Target, a DUF6215 domain-containing protein from Streptomyces: MLSGTELCETLHRPDLAALLGTPGERAKSANGSDSTVGSGSDAIAIPSAEVEFETYTVTLAATYDGRPVAGSMAYPGNDARRVTALGRPAVLYSDRTISISFRLDGSDASSGGPGLPVRTLSVAQDAKDGGGSFEVSLWRTDGMVPDDAVLLRVAEKVLPTVPGWAGRR
Starting binder, an 81-residue minibinder and the first incumbent: GKELRLEFLYVPYLEPASMALFLSKFDRKVKELTEEEKERVLKQLRENPPEELSDEMIEYMIRIVKGEPPPPPYRYHNLIN

Predicted complex (target, then binder):
Amino acid sequence: MLSGTELCETLHRPDLAALLGTPGERAKSANGSDSTVGSGSDAIAIPSAEVEFETYTVTLAATYDGRPVAGSMAYPGNDARRVTALGRPAVLYSDRTISISFRLDGSDASSGGPGLPVRTLSVAQDAKDGGGSFEVSLWRTDGMVPDDAVLLRVAEKVLPTVPGWAGRR
Amino acid sequence: GKELRLEFLYVPYLEPASMALFLSKFDRKVKELTEEEKERVLKQLRENPPEELSDEMIEYMIRIVKGEPPPPPYRYHNLIN
């Protein structure tokens, strides 16, 4: 089972800015987390990582829920599509961030808003879609919808370098 | 004016994971604030919290600004400051 540290180190590769199409940008942050959903023997591990640049933020998560990606389809309005990624079942879909801001100069109070458009690729952890997924998500600081070509390029370079990827055939 | 702005991806089925990643990012950014700026963030969290965040999230953010680690299910780390 992967850790948030392993995912963050995998995602925060030296060429990530170039894969995003923004060569020369430096990461403003790289964070990982190790979280579970549920409790006891039913807990589901969800390690995740995020790297923030000036133009893009990209995330990588692993979901150990035992559920096939092919059975995890759309919510209304998310524009989900089945695809094949790296020889594995996958789904492309839309999401949105939540935006939270705080004023630092003592002026008006700030609150959240509708957030930024996200595109996400969810890829089966093995070619037989035997359960579990990796999620790669992308959003732009300028609020434009990320191009799927950028998302897919990043996913196709990053996912094979996740520890144990080849053994998950 | 100057602001601290955060974006986070909320996944309803995976709420603790979304919370942990958000709290990790918030923690990193709070470490860059002056003591005066931290007090302003605390005031906003206490008096006019963002409506999008639960009371539990607000309480954990208050703990982070005060330098107190959040409770166990929200473990995180930062690789870049």

All structures here are modelled, and whether a change strengthens, weakens or preserves binding was also judged by computation, not by experiment.

## Variant 1: G1H + E52H

This variant puts histidine at two binder loop positions, G1 and E52, and the predicted effect is neutral, so the incumbent stays. In the incumbent, E52 lies against the target's I98 and G112 and its side chain hydrogen-bonds to the backbone of G112. H52 keeps both neighbors but loses that bond. Residue 1 makes only marginal contact either way. Perhaps the retained packing is enough to offset the lost bond.

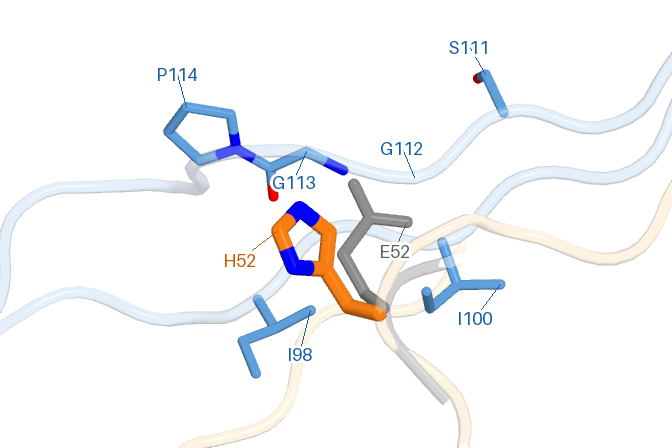
Close-up of E52H, with the old side chain gray, the new one orange and target residues, including I98 and G112, blue. These views use one predicted model apiece and draw its polar contacts as dashes; the description keeps to bonds found in a majority of the models.

## Variant 2: L21T

L21 sits on the binder's first helix, and changing it to threonine has a neutral predicted effect; the incumbent is kept. The leucine rests against the target's E50. T21 gives up that contact and hydrogen-bonds to S33 and S48 instead. A plausible reading is that a small polar side chain suits these target serines about as well as a greasy one suits its place beside E50.

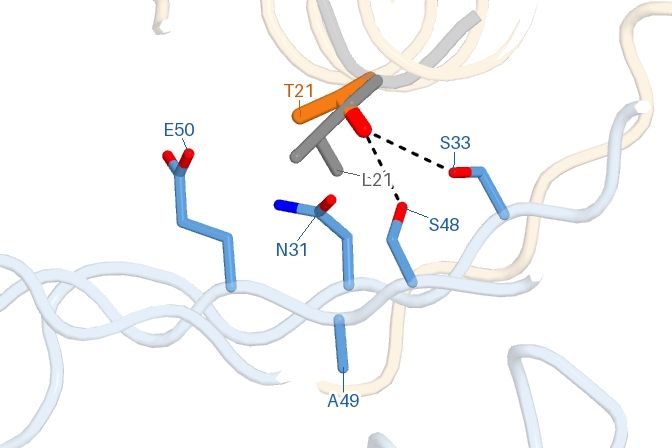
Close-up of L21T beside the target's S33, S48 and E50.

## Variant 3: L33Y + L53W

Two loop leucines of the binder become large aromatics, and the predicted effect is strongly negative. The incumbent remains. Y33 still packs against the target's L104, and W53 against I100, just as the leucines did. The differences lie nearby: binder L4 loses L104, P50 loses F102 and E52 loses I98, while E3 gains a hydrogen bond to S101. The added bulk may push these neighbors out of place, but the pair does not show which change is responsible.

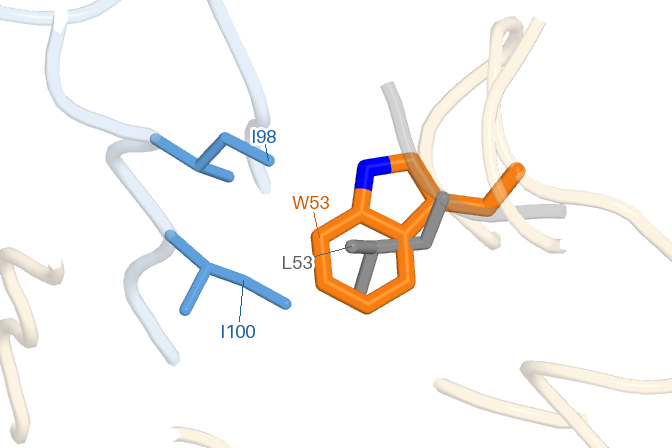
Close-up of L53W near the target's I98 and I100, with the old binder laid onto the new pose.

## Variant 4: F22L + R40E

With F22L on the first helix and R40E on the second, the predicted effect is neutral, and the incumbent holds its place. L22 still packs on the target's I100. At position 40, the arginine's side chain bonds to the backbone of L104 and covers L104, D105 and G106. E40 keeps only L104 from that set, but forms a salt bridge with the target's R103. The new pairing of opposite charges may make up for the lost contacts.

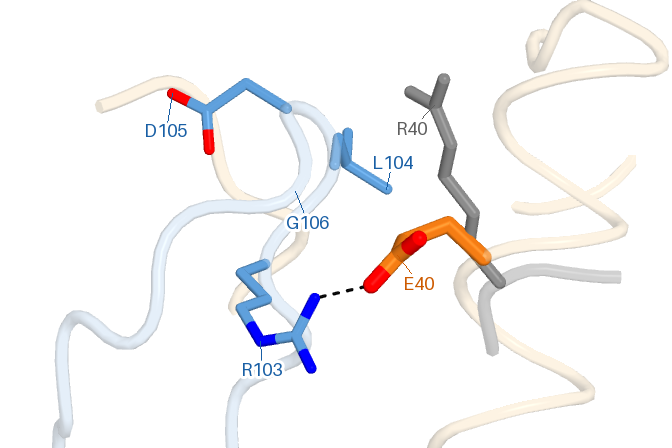
Close-up of R40E with the target's R103, L104, D105 and G106.

## Variant 5: S24G

Removing the side chain of S24, on the first helix, has a positive predicted effect, and this variant becomes the incumbent. The local contacts do not explain it: S24 only grazes the target's N31 and G32, and G24 only grazes N31. Elsewhere, binder R5 gains a hydrogen bond to S99, L6 now packs on F102, and the backbone of R75 bonds to S33. Having less bulk at position 24 might allow these small adjustments, but that is a guess.

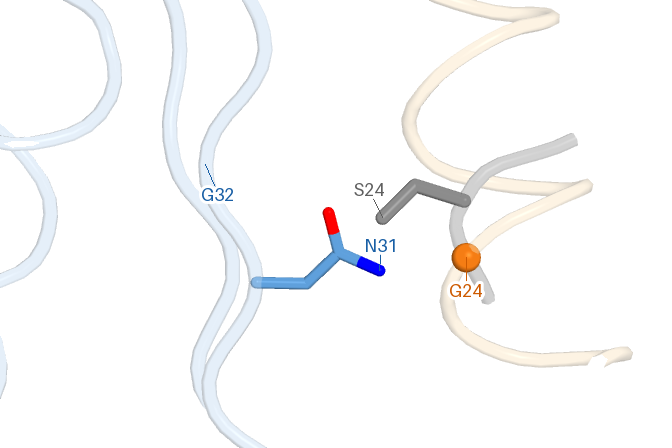
Close-up of S24G beside the target's N31 and G32.

## Variant 6: E3D + L33E

Here E3, on the binder's first strand, is shortened to aspartate, and L33 becomes glutamate. The predicted effect is negative, so the S24G design stays. D3 keeps the salt bridge with the target's R103 but loses the hydrogen bond to S101. E33 hardly meets L104, which L33 had packed against. Replacing a greasy side chain with a charged one beside L104 is a likely cost, though the two changes were not separated.

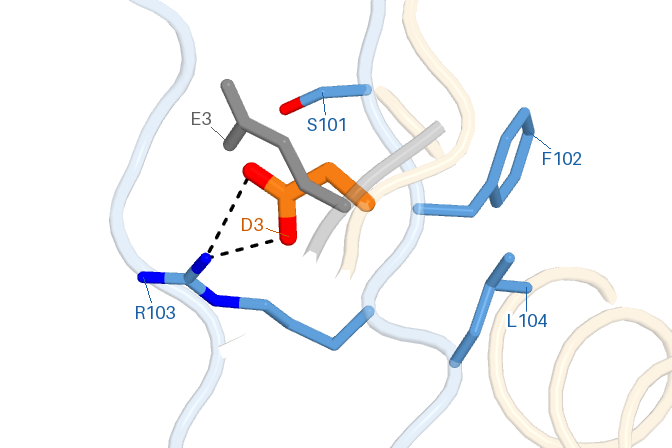
Close-up of E3D with the target's S101, F102, R103 and L104.

## Variant 7: L6R + G24A

L6 on the first strand becomes arginine and G24 becomes alanine; the predicted effect is strongly negative, and the incumbent stands. R6 keeps its backbone pairing with the target's I100 but loses the packing on F102. A24 now packs on N31. Farther away, binder K29 loses its salt bridge with the target's E52. A charged side chain seems a poor match for the aromatic F102, although G24A may also contribute.

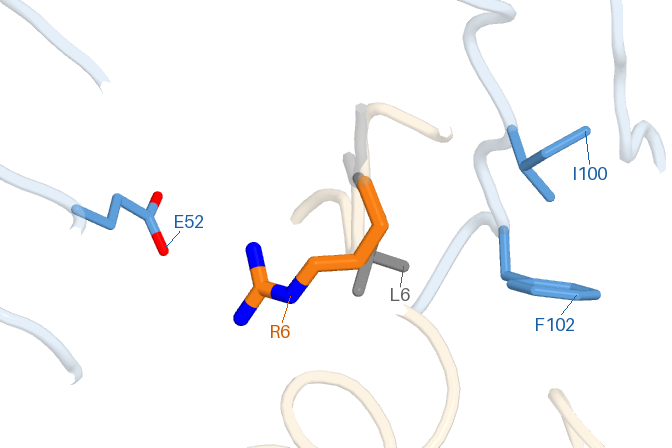
Close-up of L6R near the target's E52, I100 and F102.

## Variant 8: E7L + R28L

For this pair, E7L on the first strand and R28L on the first helix, the predicted effect is negative. The incumbent is unchanged. E7 hydrogen-bonds to the target's T97 and S99 and packs on both, as well as on L116 and W139. L7 keeps all the packing but loses both hydrogen bonds. L28 packs on S29, and binder Q44 loses its contacts with S110. Leucine cannot replace the polar bonds of glutamate, which may be part of the cost.

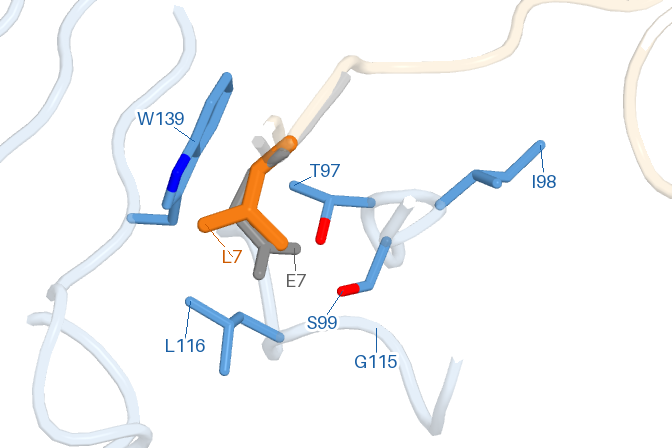
Close-up of E7L with the target's T97, S99, L116 and W139.

## Variant 9: L4F + V41I

Both changes enlarge greasy residues that face the target's F102: L4 on the first strand and V41 on the second helix. The predicted effect is negative, and the incumbent survives. F4 keeps every contact L4 had, and I41 even adds L104. The losses are elsewhere, where the backbone of K2 lets go of D105 and L6 no longer packs on F102. Crowding around F102 is possible, but the contacts do not settle the matter.

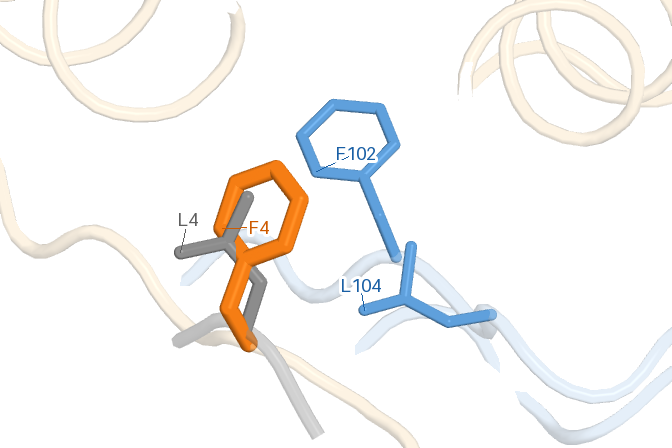
Close-up of L4F against the target's F102 and L104.

## Variant 10: E3H + L45W

Histidine replaces E3, and tryptophan replaces L45 on the second helix. The predicted effect is strongly negative, leaving the incumbent in place. H3 packs on the target's R103 but has neither the salt bridge to it nor the hydrogen bond to S101. W45 still packs on F102, as L45 did. Binder Q44 loses its packing on R103 and its bond to the backbone of S110. The bulk of tryptophan may disturb this area, but the pair leaves the cause open.

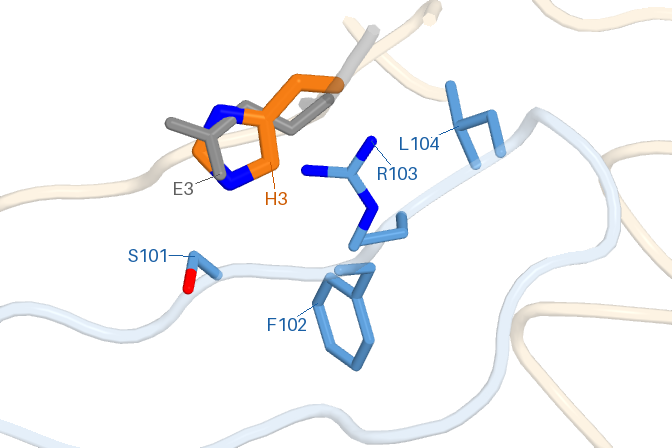
Close-up of E3H with the target's S101, F102, R103 and L104.

## Variant 11: F8L + L14F

Phenylalanine leaves position 8, on the first strand, and enters position 14, in the loop before the first helix. The predicted effect is positive, and both changes join S24G in the new incumbent. L8 keeps its backbone pairing with the target's I98 and its packing there, but no longer reaches I100. F14 holds on to I46 and adds T63. The larger ring at position 14 may simply cover more of the target, though neither change was tested alone.

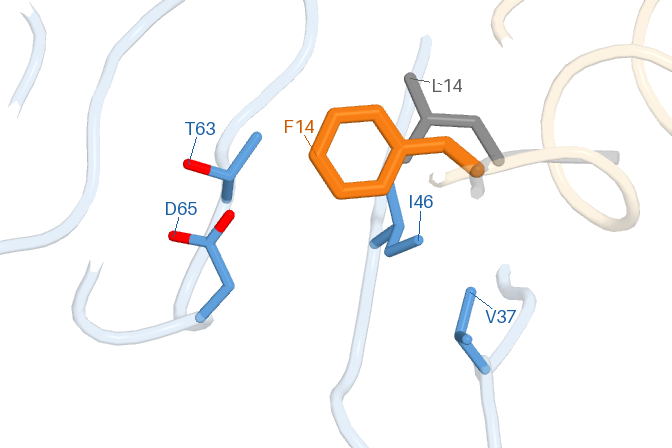
Close-up of L14F beside the target's V37, I46, T63 and D65.

## Variant 12: L6F + L53P

Changing L6 to phenylalanine and L53 to proline gives a strongly negative predicted effect. The incumbent continues. F6 keeps the backbone pairing with the target's I100 and the packing on F102. P53, by contrast, scarcely meets I100, where L53 had packed. L4 also loses F102, and K29 its salt bridge with the target's E52. Proline's smaller greasy surface may leave I100 poorly covered, but L6F cannot be cleared of blame.

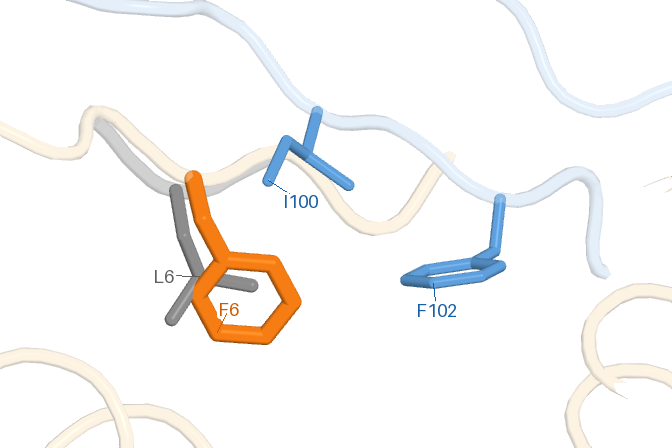
Close-up of L6F with the target's I100 and F102.

## Variant 13: E3R

E3 now changes alone, to arginine, reversing its charge. The predicted effect is neutral, and the incumbent keeps its glutamate. The salt bridge with the target's R103 disappears, as it must when both residues are positive. R3 packs on F102 instead, and binder Y10 gains a contact with I98. The new packing may compensate for the lost charge pairing.

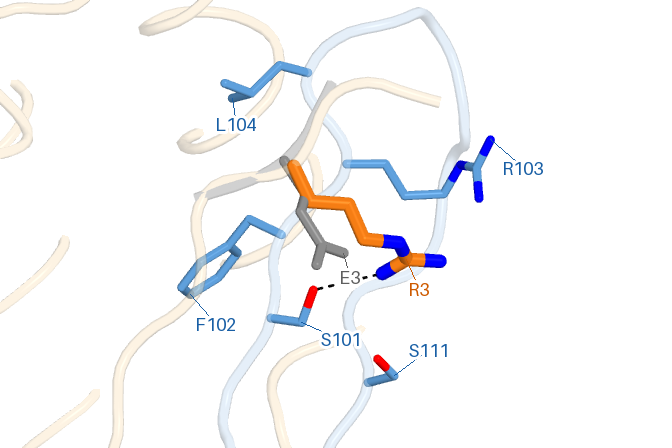
Close-up of E3R with the target's S101, F102 and R103.

## Variant 14: L6R

This time L6R is made by itself, and the predicted effect is negative; the incumbent is retained. R6 keeps its backbone pairing with the target's I100 and forms a salt bridge with the target's E52. But it no longer packs on F102, L4 loses F102 too, and K29 gives up its own salt bridge with that same E52. Trading greasy contact for a charge pairing appears unfavorable here.

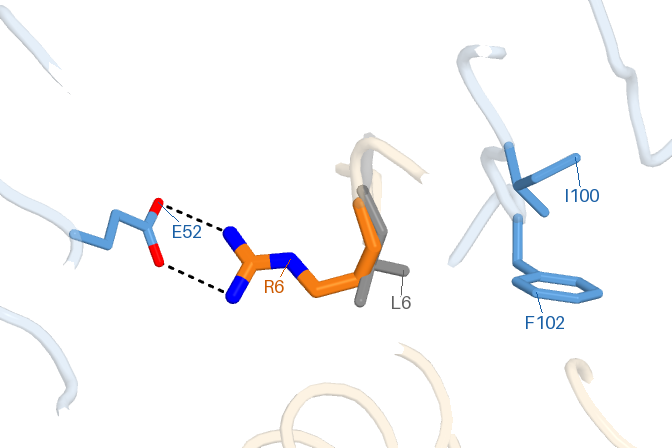
Close-up of L6R near the target's E52, I100 and F102.

## Variant 15: E7L

E7L is also made alone, and its predicted effect is strongly negative. The incumbent stays. As before, L7 packs on the target's T97, S99, L116 and W139 but lacks the hydrogen bonds to T97 and S99. Binder L8 also loses its packing on I98. With the packing at position 7 intact, the missing polar bonds are the likeliest reason.

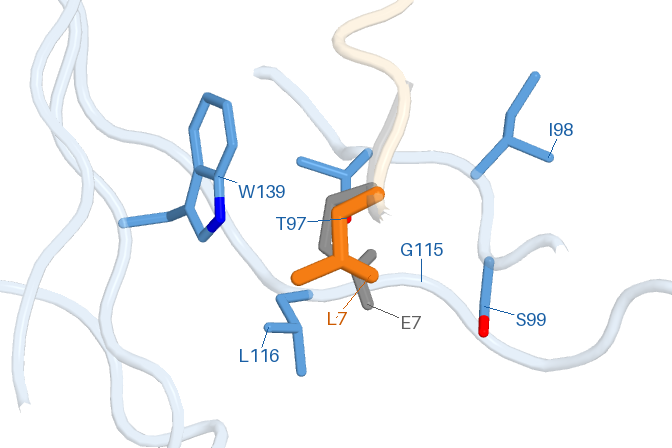
Close-up of E7L with the target's T97, S99, L116 and W139.

## Variant 16: E37D

Shortening E37 on the second helix by one carbon has a neutral predicted effect, so the incumbent is kept. D37 packs on the target's L104 as E37 did. Around it, E3 gains a hydrogen bond to S101 and the side chain of N48 one to the backbone of D108, while L4 and L33 lose their packing on L104. These gains and losses may roughly cancel.

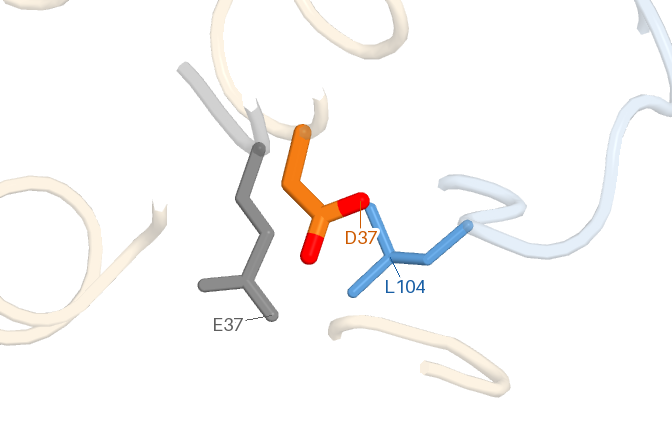
Close-up of E37D beside the target's L104.

## Variant 17: E3R + F14R

Arginine goes in at positions 3 and 14, the predicted effect is positive, and this variant becomes the incumbent. R3 hydrogen-bonds to the target's S101 and packs on R103, despite the like charges. R14 still covers I46 and T63, adds A61, and forms a salt bridge with the target's E135. Binder Y13 also hydrogen-bonds to E135. Since E3R alone was neutral, the charge pairing at position 14 may account for much of the gain, though F14R was not tried alone.

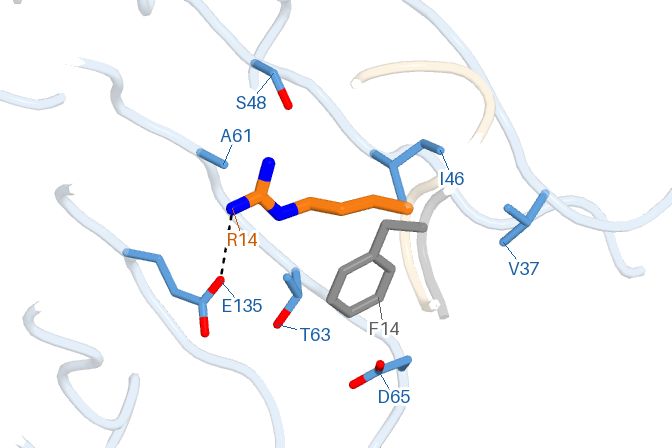
Close-up of F14R with the target's I46, A61, T63 and E135.

## What this target wants from a binder

The last incumbent is the best design overall. It differs from the start by E3R, F8L, L14R and S24G, and the combined predicted effect is strongly positive.

Final design: GKRLRLELLYVPYREPASMALFLGKFDRKVKELTEEEKERVLKQLRENPPEELSDEMIEYMIRIVKGEPPPPPYRYHNLIN

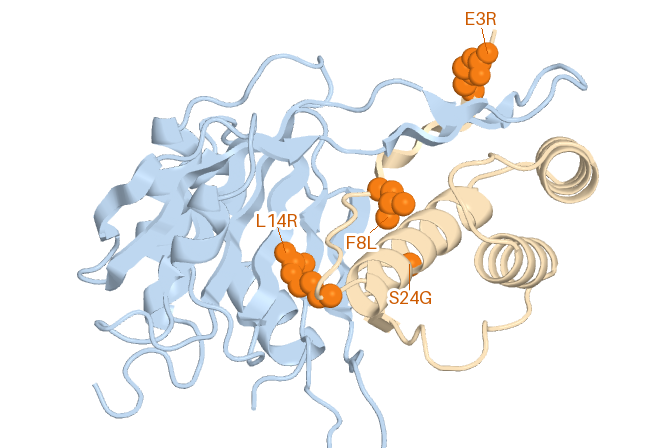
The whole final complex, with the target pale blue, the binder pale orange and the side chains that differ from the start shown as orange spheres.

The predictions favor a binder strand whose backbone pairs with the target's I98, I100 and F102, with greasy side chains over that stretch. L4, L6 and L8 supply them from the strand, and F22, V41, L45, P50, L53 and M61 from elsewhere. Position 6 favors leucine over arginine; phenylalanine there was tried only alongside L53P.

Position 7 favors glutamate, which bonds to T97 and S99. Leucine keeps the packing, yet fares worse both alone and in a pair.

Position 14 appears to suit a long side chain that covers I46 and T63, and a positive charge can also pair with E135. Position 3 is more tolerant, accepting glutamate or arginine. At position 24, glycine is favored over serine, for reasons the contacts leave unclear. L21T and E37D are neutral, so those positions allow some choice.

What to avoid is a charge facing F102 from position 6, or the loss of the polar bonds at position 7. Bulky aromatics at positions 33, 53 and 45, glutamate at 33 and proline at 53 appear only in pairs that fared worse. They call for caution, not a firm rule.